The target is a ThiS family protein from Acidilobus. Its binding site centres on a hydrophobic strand surface of leucines and valines, bordered by a lysine, a helical tyrosine and several loops.

Target sequence: MGKVKVKFLGYIADLAGASEAEVDVEGEARVEDIAPVIRKLRRSDYVLLVDGKGAEPNTPVRPGSVVVILPETGGG

The starting design is a helical minibinder of 76 residues: MSEEELYRRMVRRARGIDDPEVRELLSDLIRAYEEGGRRGVRRFARAFIRFAENNPNVSIEALEAVVDAAEAVARQ

In silico complex, binder last:
Amino acid sequence: MGKVKVKFLGYIADLAGASEAEVDVEGEARVEDIAPVIRKLRRSDYVLLVDGKGAEPNTPVRPGSVVVILPETGGG
Amino acid sequence: MSEEELYRRMVRRARGIDDPEVRELLSDLIRAYEEGGRRGVRRFARAFIRFAENNPNVSIEALEAVVDAAEAVARQ
């Protein structure tokens, strides 16, 4: 068992109720499961990074990883 | 947030960054504001975030600063 660190940037921090979280993960988990705040958003509203690379809600993450969730800043 | 407060916040954030590449990036953001106002900041932020999706060396501090600036200008 280990921890995944999640950073919530911009208005997403307000929705999540924190600017960061540490989530206990055994083995691996999907981004969307460790950061359920993104279920409140359309996929086009945010960007996901896992360890500095673009990712998707179903991307698996393991303990030791850092997930960053930030607003999509550009219009369509 | 007023335009003066936005400018001062960006300058103060740049002063608090130890990484010289990130400080230079924040200086570029400030220059984007000086050249193109709120729209210049948004254009820069959009380009920067797209760059970051493919470049894992971009720091979370830089992302946070860029997102904060983009949101501040979007609020007027």
């Amino acid at each position: 068992m280990g921890k995944v660190k999640v950073k919530f940037l911009g208005y997403i921090a307000d929705l999540a109720g924190a600017s960061e979280a540490e989530v206990d993960v055994e083995g691996e988990a999907r981004v969307e499961d460790i950061a359920p705040v993104i279920r409140k958003l359309r996929r086009s509203d945010y960007v996901l990074l896992v360890d500095g690379k673009g990712a998707e809600p179903n991307t698996p993450v393991r303990p030791g990883s850092v997930v960053v969730i930030l607003p999509e800043t550009g219009g369509g | 947030m007023s335009e003066e407060e936005l400018y001062r916040r960006m300058v103060r954030r740049a002063r608090g960054i130890d990484d010289p590449e990130v400080r230079e990036l924040l200086s570029d953001l400030i220059r984007a504001y000086e050249e193109g106002g709120r729209r210049g900041v948004r254009r820069f932020a959009r380009a920067f975030i797209r760059f970051a999706e493919n470049n894992p060396n971009v720091s979370i501090e830089a992302l946070e600063a860029v997102v904060d600036a983009a949101e501040a200008v979007a609020r007027q």

Binder helices 3 and 4 cover target Leu9, Val47, Leu49, Val68, Leu70 and Pro71, with hydrogen bonds to the backbone of target Tyr11 and Gly54. All structures and binding effects described here are computed predictions, not experimental findings. Each mutant is built on and compared with the reference, the best design up to that point.

## Mutant 1: R46Q, L63V, D68R

Binder Arg46 rests on target Gly74, Leu63 grazes target Leu9, Leu49 and Leu70, and Asp68 has no stable contact. In silico, the mutant's affinity falls far below that of the reference. No reliable binding pose emerges, and this mutant alone cannot separate the three effects.

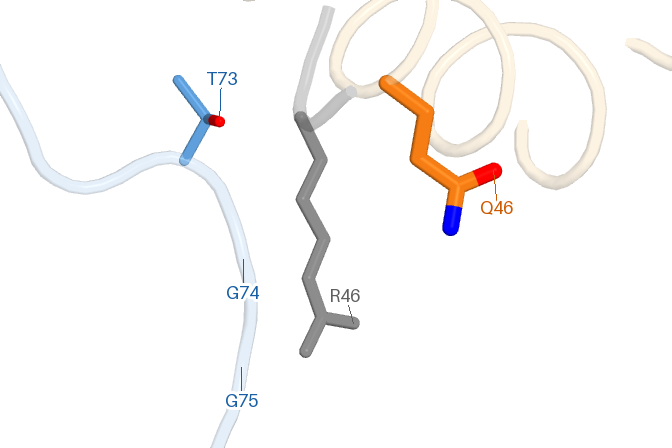
R46Q overlaid on the earlier design's pose near target Thr73, Gly74 and Gly75, with the old side chain gray, the new one orange and target residues blue. Dashes in these pictures mark polar contacts in a single prediction; the text counts only contacts that most of the models share.

## Mutant 2: E53H

Binder Glu53 lies against target Val47 and Leu49 and shares a backbone hydrogen bond with Gly54. The predicted verdict on E53H is a large loss. The binder can no longer be placed with confidence, perhaps because a rigid ring cannot follow this surface as glutamate's flexible chain does.

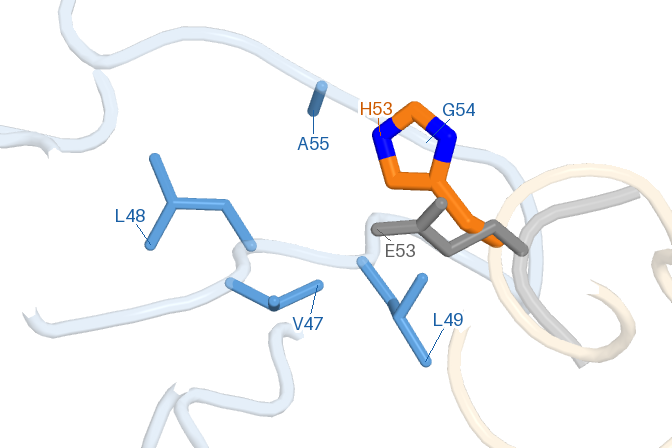
E53H with target Val47, Leu48, Leu49, Gly54 and Ala55.

## Mutant 3: P56E, L63Y, D68F

Binder Pro56, in a loop, sits against target Gly52, while Leu63 only brushes the target's leucines and Asp68 has no steady partner. In comparison to the reference, the mutant shows a large loss of predicted affinity. Its pose is uncertain. A loosened loop or crowding by tyrosine could be responsible, but neither is tested alone.

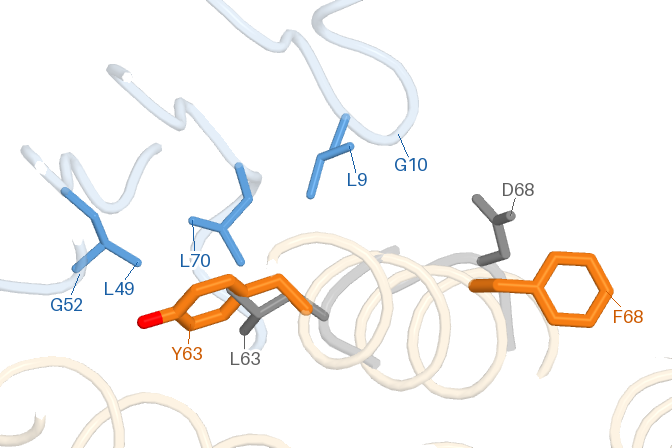
L63Y and D68F with target Leu9, Gly10, Leu49, Gly52 and Leu70.

## Mutant 4: E53Q, E64D, A69M

Binder Glu53 engages target Val47, Leu49 and Gly54, Glu64 contacts target Leu9, and Ala69 makes no lasting contact. Against the reference, the mutant wins on modelled affinity, and all three substitutions are carried forward. Their contacts are unchanged and do not explain the gain. Removing a charge beside hydrophobic residues may help at position 53, but no single substitution can be credited.

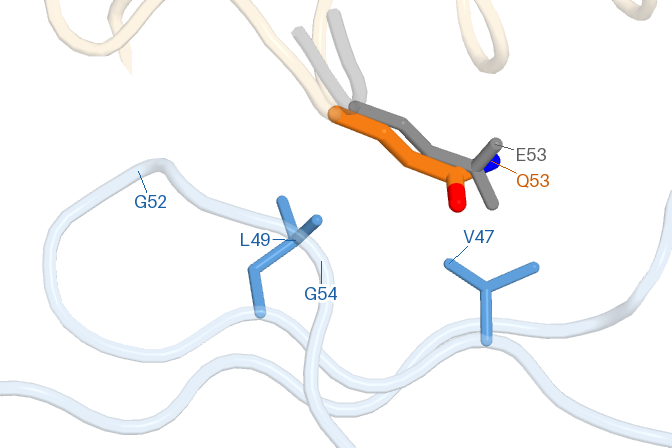
E53Q with target Val47, Leu49, Gly52 and Gly54.

## Mutant 5: V67T

Binder Val67, in helix 4, nestles against target Leu9, Leu70 and Pro71. The binder with V67T is predicted to roughly match the reference, which is retained. Threonine keeps the Leu9 and Pro71 contacts but loses Leu70. Its similar branched shape probably makes the added hydroxyl tolerable.

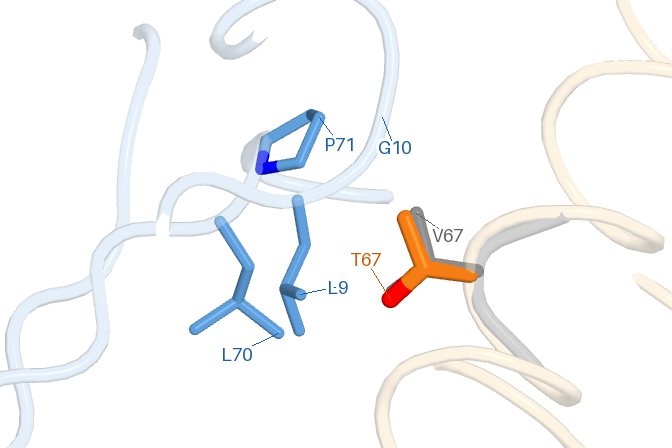
V67T with target Leu9, Gly10, Leu70 and Pro71.

## Mutant 6: E71W

Binder Glu71, in helix 4, contacts target Gly10 and Tyr11 and hydrogen bonds to the Tyr11 backbone. In silico, affinity declines sharply with E71W. Tryptophan still touches Tyr11 but loses Gly10 and the hydrogen bond, suggesting that aromatic packing cannot replace this polar interaction.

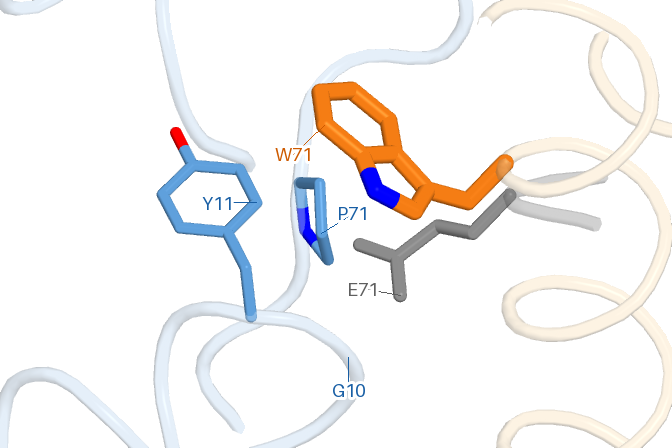
E71W with target Gly10, Tyr11 and Pro71.

## Mutant 7: R46Q, N54L, E71Q

In the current reference, binder Arg46 skims target Thr73 and Gly74, Asn54 has no stable contact, and Glu71 engages target Gly10 and Tyr11. The computed verdict is a loss. Gln46 settles on Gly74, Leu54 gains no partner, and Gln71 preserves glutamate's contacts, including the hydrogen bond. The contacts therefore leave the decline unexplained.

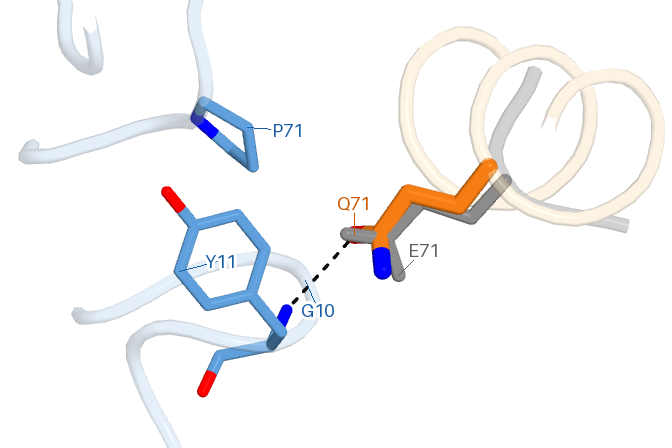
E71Q with target Gly10, Tyr11 and Pro71.

## Mutant 8: E71F

Phenylalanine replaces binder Glu71, the partner of target Gly10 and the Tyr11 backbone. Compared with the reference, the mutant shows a large loss of expected affinity. The ring reaches target Tyr11, Pro71 and Thr73, but gives up Gly10 and cannot form the hydrogen bond. As with tryptophan, ring contacts appear to be poor compensation.

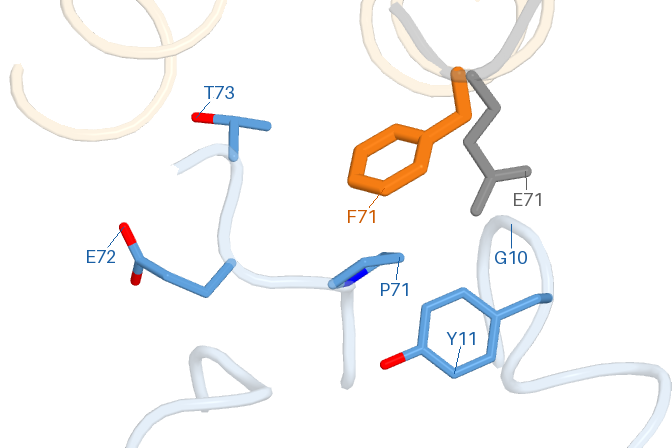
E71F with target Gly10, Tyr11, Pro71, Glu72 and Thr73.

## Mutant 9: Q53K, L63M, D64E

Binder Gln53 covers target Val47 and Leu49 and bonds to Gly54, Leu63 lightly touches the target's leucines, and Asp64 meets target Leu9. Against the reference, the mutant loses on predicted affinity. Met63 contacts Leu49 and Glu64 keeps Leu9, while Lys53 retains its packing but lacks the backbone hydrogen bond. That missing bond is a plausible cause, although the other substitutions may contribute.

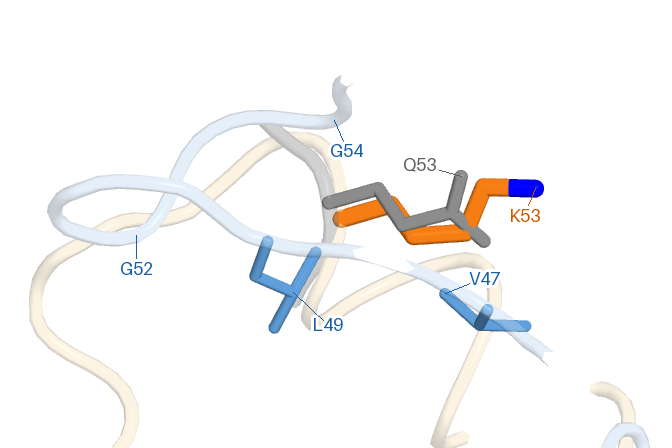
Q53K with target Val47, Leu49, Gly52 and Gly54.

## Mutant 10: A45M

Binder Ala45, in helix 3, hardly reaches target Thr73. The binder with A45M is predicted to outbind the reference and replaces it. Methionine packs against Thr73, and binder Leu63 now makes steady contact with target Leu49. The longer side chain probably fills space at the rim and helps seat the helices.

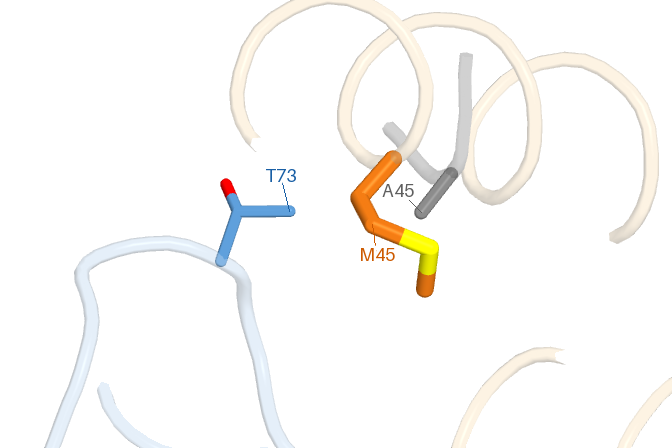
A45M with target Thr73.

## Mutant 11: A14L, Q53A, D64E

Binder Ala14, in helix 1, has no steady target partner, Gln53 lies against target Val47, Leu49 and Gly54, and Asp64 touches target Leu9. In silico, affinity drops far below the reference. Ala53 keeps the backbone hydrogen bond but loses its packing. Leu14 makes no contact, Glu64 keeps Leu9, and binder Arg42 picks up target Gly74. Truncation at position 53 is the likeliest cause, though it is not isolated.

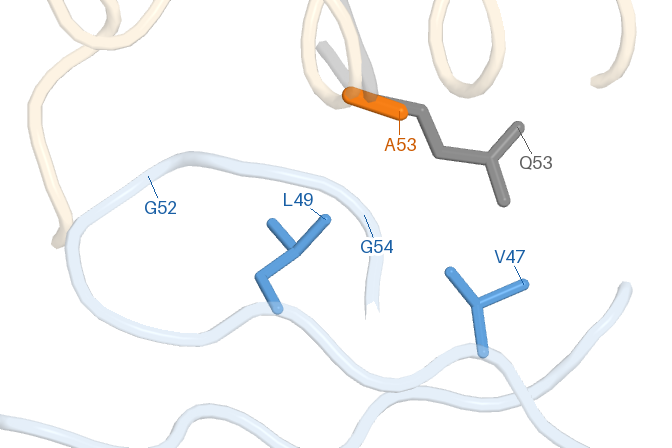
Q53A with target Val47, Leu49, Gly52 and Gly54.

## Mutant 12: A72M

Binder Ala72, in helix 4, makes no stable target contact. The predicted verdict on A72M is neutral, and it is not kept. Methionine also finds no partner, so its extra length presumably adds nothing to the interface.

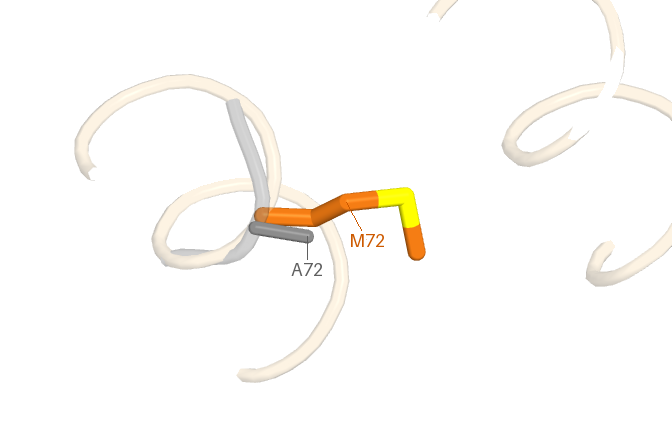
A72M, with no target residue close enough to be drawn.

## Mutant 13: A74Q

Binder Ala74, near the end of helix 4, has no persistent contact with the target. In comparison to the reference, A74Q brings essentially no change in modelled affinity and is not adopted. Glutamine likewise forms no lasting contact, consistent with a peripheral position.

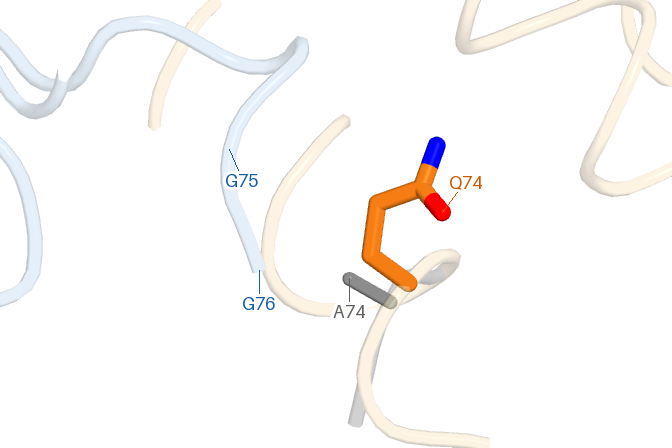
A74Q with target Gly75 and Gly76.

## Mutant 14: G37D

Binder Gly37 lies in a loop away from the target. Against the reference, G37D loses heavily on computed affinity. Aspartate makes no target contact, yet binder Met45 loses target Thr73 and binder Leu63 loses target Leu49. The loop may need glycine's backbone freedom to position the helices.

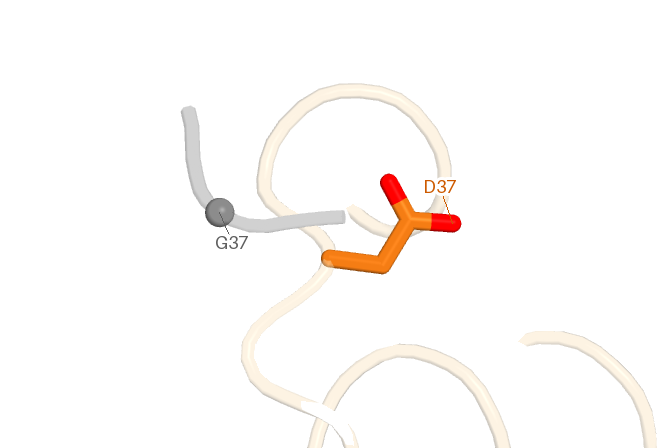
G37D, with no target residue near enough to show.

## Mutant 15: E21Q

Binder Glu21 sits in helix 2, outside the interface. The binder with E21Q is expected to outbind the reference, and the substitution is carried forward. Gln21 is also out of reach of the target, so contacts do not explain the gain. An indirect effect of removing a negative charge is possible.

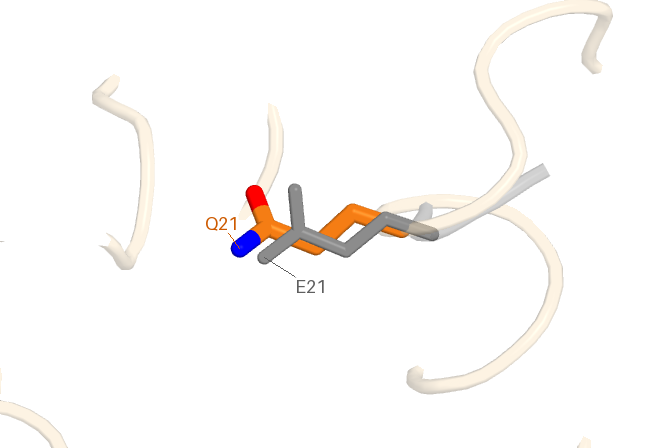
E21Q, with no target residue within drawing range.

## Mutant 16: L63V

In the current reference, binder Leu63 in helix 4 rests on target Leu49. In silico, affinity declines steeply with L63V, and no dependable pose remains. Valine is shorter, branches next to the backbone and is less suited to helices, so it may both fall short of Leu49 and disturb the binder's own packing.

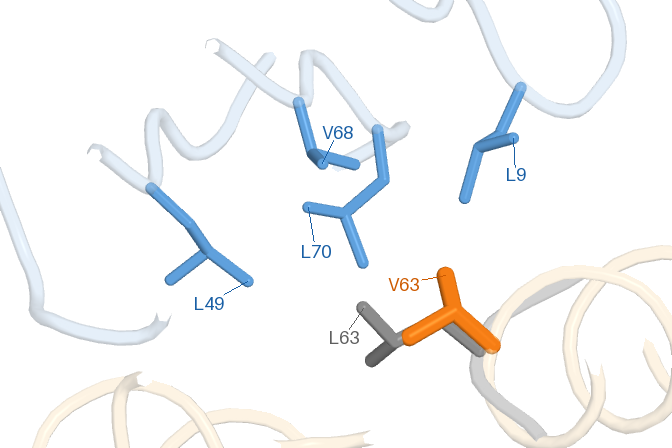
L63V overlaid on the earlier design's pose, with target Leu9, Leu49, Val68 and Leu70.

## Mutant 17: L63K

Lysine replaces binder Leu63 at its contact with target Leu49. The computed verdict is a large loss. The complex has no well-defined pose, probably because burying a charge against this hydrophobic surface is costly.

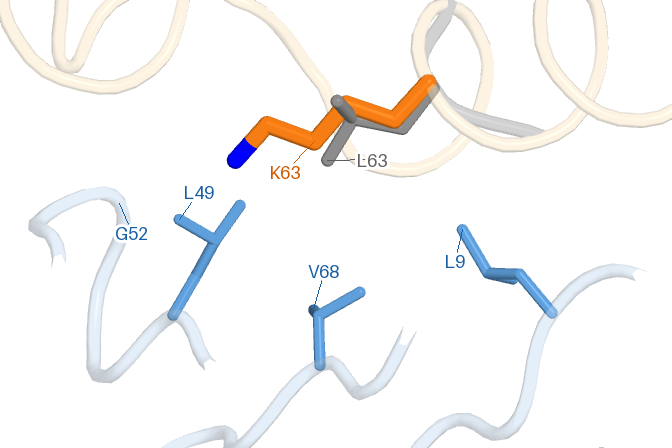
L63K overlaid on the earlier design's pose, with target Leu9, Leu49, Gly52 and Val68.

## Mutant 18: L63V, V67I, A74V

Binder Leu63 contacts target Leu49, Val67 contacts target Leu9, Leu70 and Pro71, and Ala74 has no steady partner. Compared with the reference, the mutant shows a large loss of predicted affinity and cannot be placed reliably. L63V does the same alone and may account for the result, leaving the effects of V67I and A74V unknown.

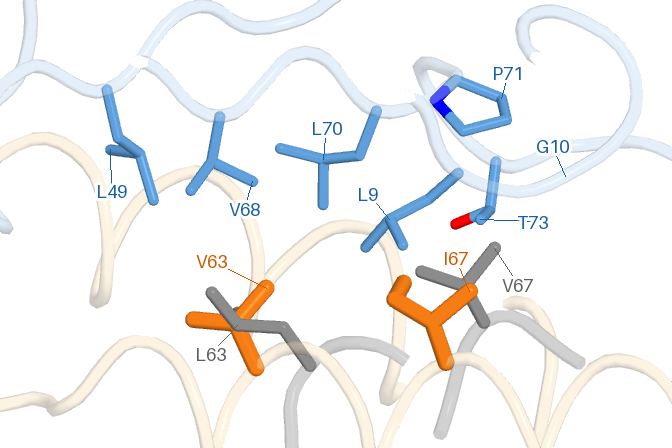
V67I and L63V with target Leu9, Leu49, Val68, Leu70 and Pro71.

## Final design and target preferences

The best design is mutant 15, which carries E21Q, A45M, E53Q, E64D and A69M. It is predicted to bind far better than the starting design, with a confidently modelled interface.

Final sequence: MSEEELYRRMVRRARGIDDPQVRELLSDLIRAYEEGGRRGVRRFMRAFIRFAQNNPNVSIEALDAVVDMAEAVARQ

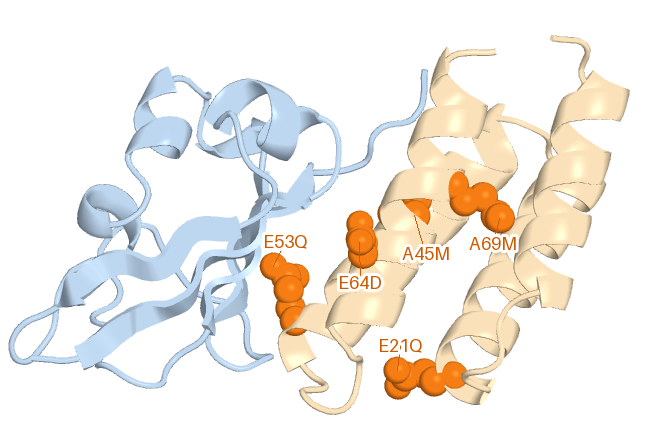
The final complex, with the target pale blue, the binder pale orange and side chains that differ from the start as orange spheres.

The predictions favor a binder that covers the target's strands with aliphatic side chains: Ile49 on target Val47, Ile60 on target Lys7 and Val68, Leu63 on target Leu49, and Val67 on target Leu9, Leu70 and Pro71. Position 63 prefers leucine, position 67 tolerates threonine, and the two isoleucines are untested. Binder Pro56 and Asp64 add contacts with target Gly52 and Leu9, respectively.

Two polar binder residues complete the interface. Position 53 favors glutamine, which packs across target Val47 and Leu49 while its backbone bonds to Gly54. Position 71 favors glutamate, which can accept a hydrogen bond from the target Tyr11 backbone. Gln21 and Met45 each improve predicted binding, although neither is among the final design's steady contacts.

The predictions disfavor valine or lysine at binder position 63, histidine at 53, tryptophan or phenylalanine at 71, and aspartate in place of Gly37. Lysine and alanine at 53 also look unfavorable, though that evidence comes only from combined substitutions.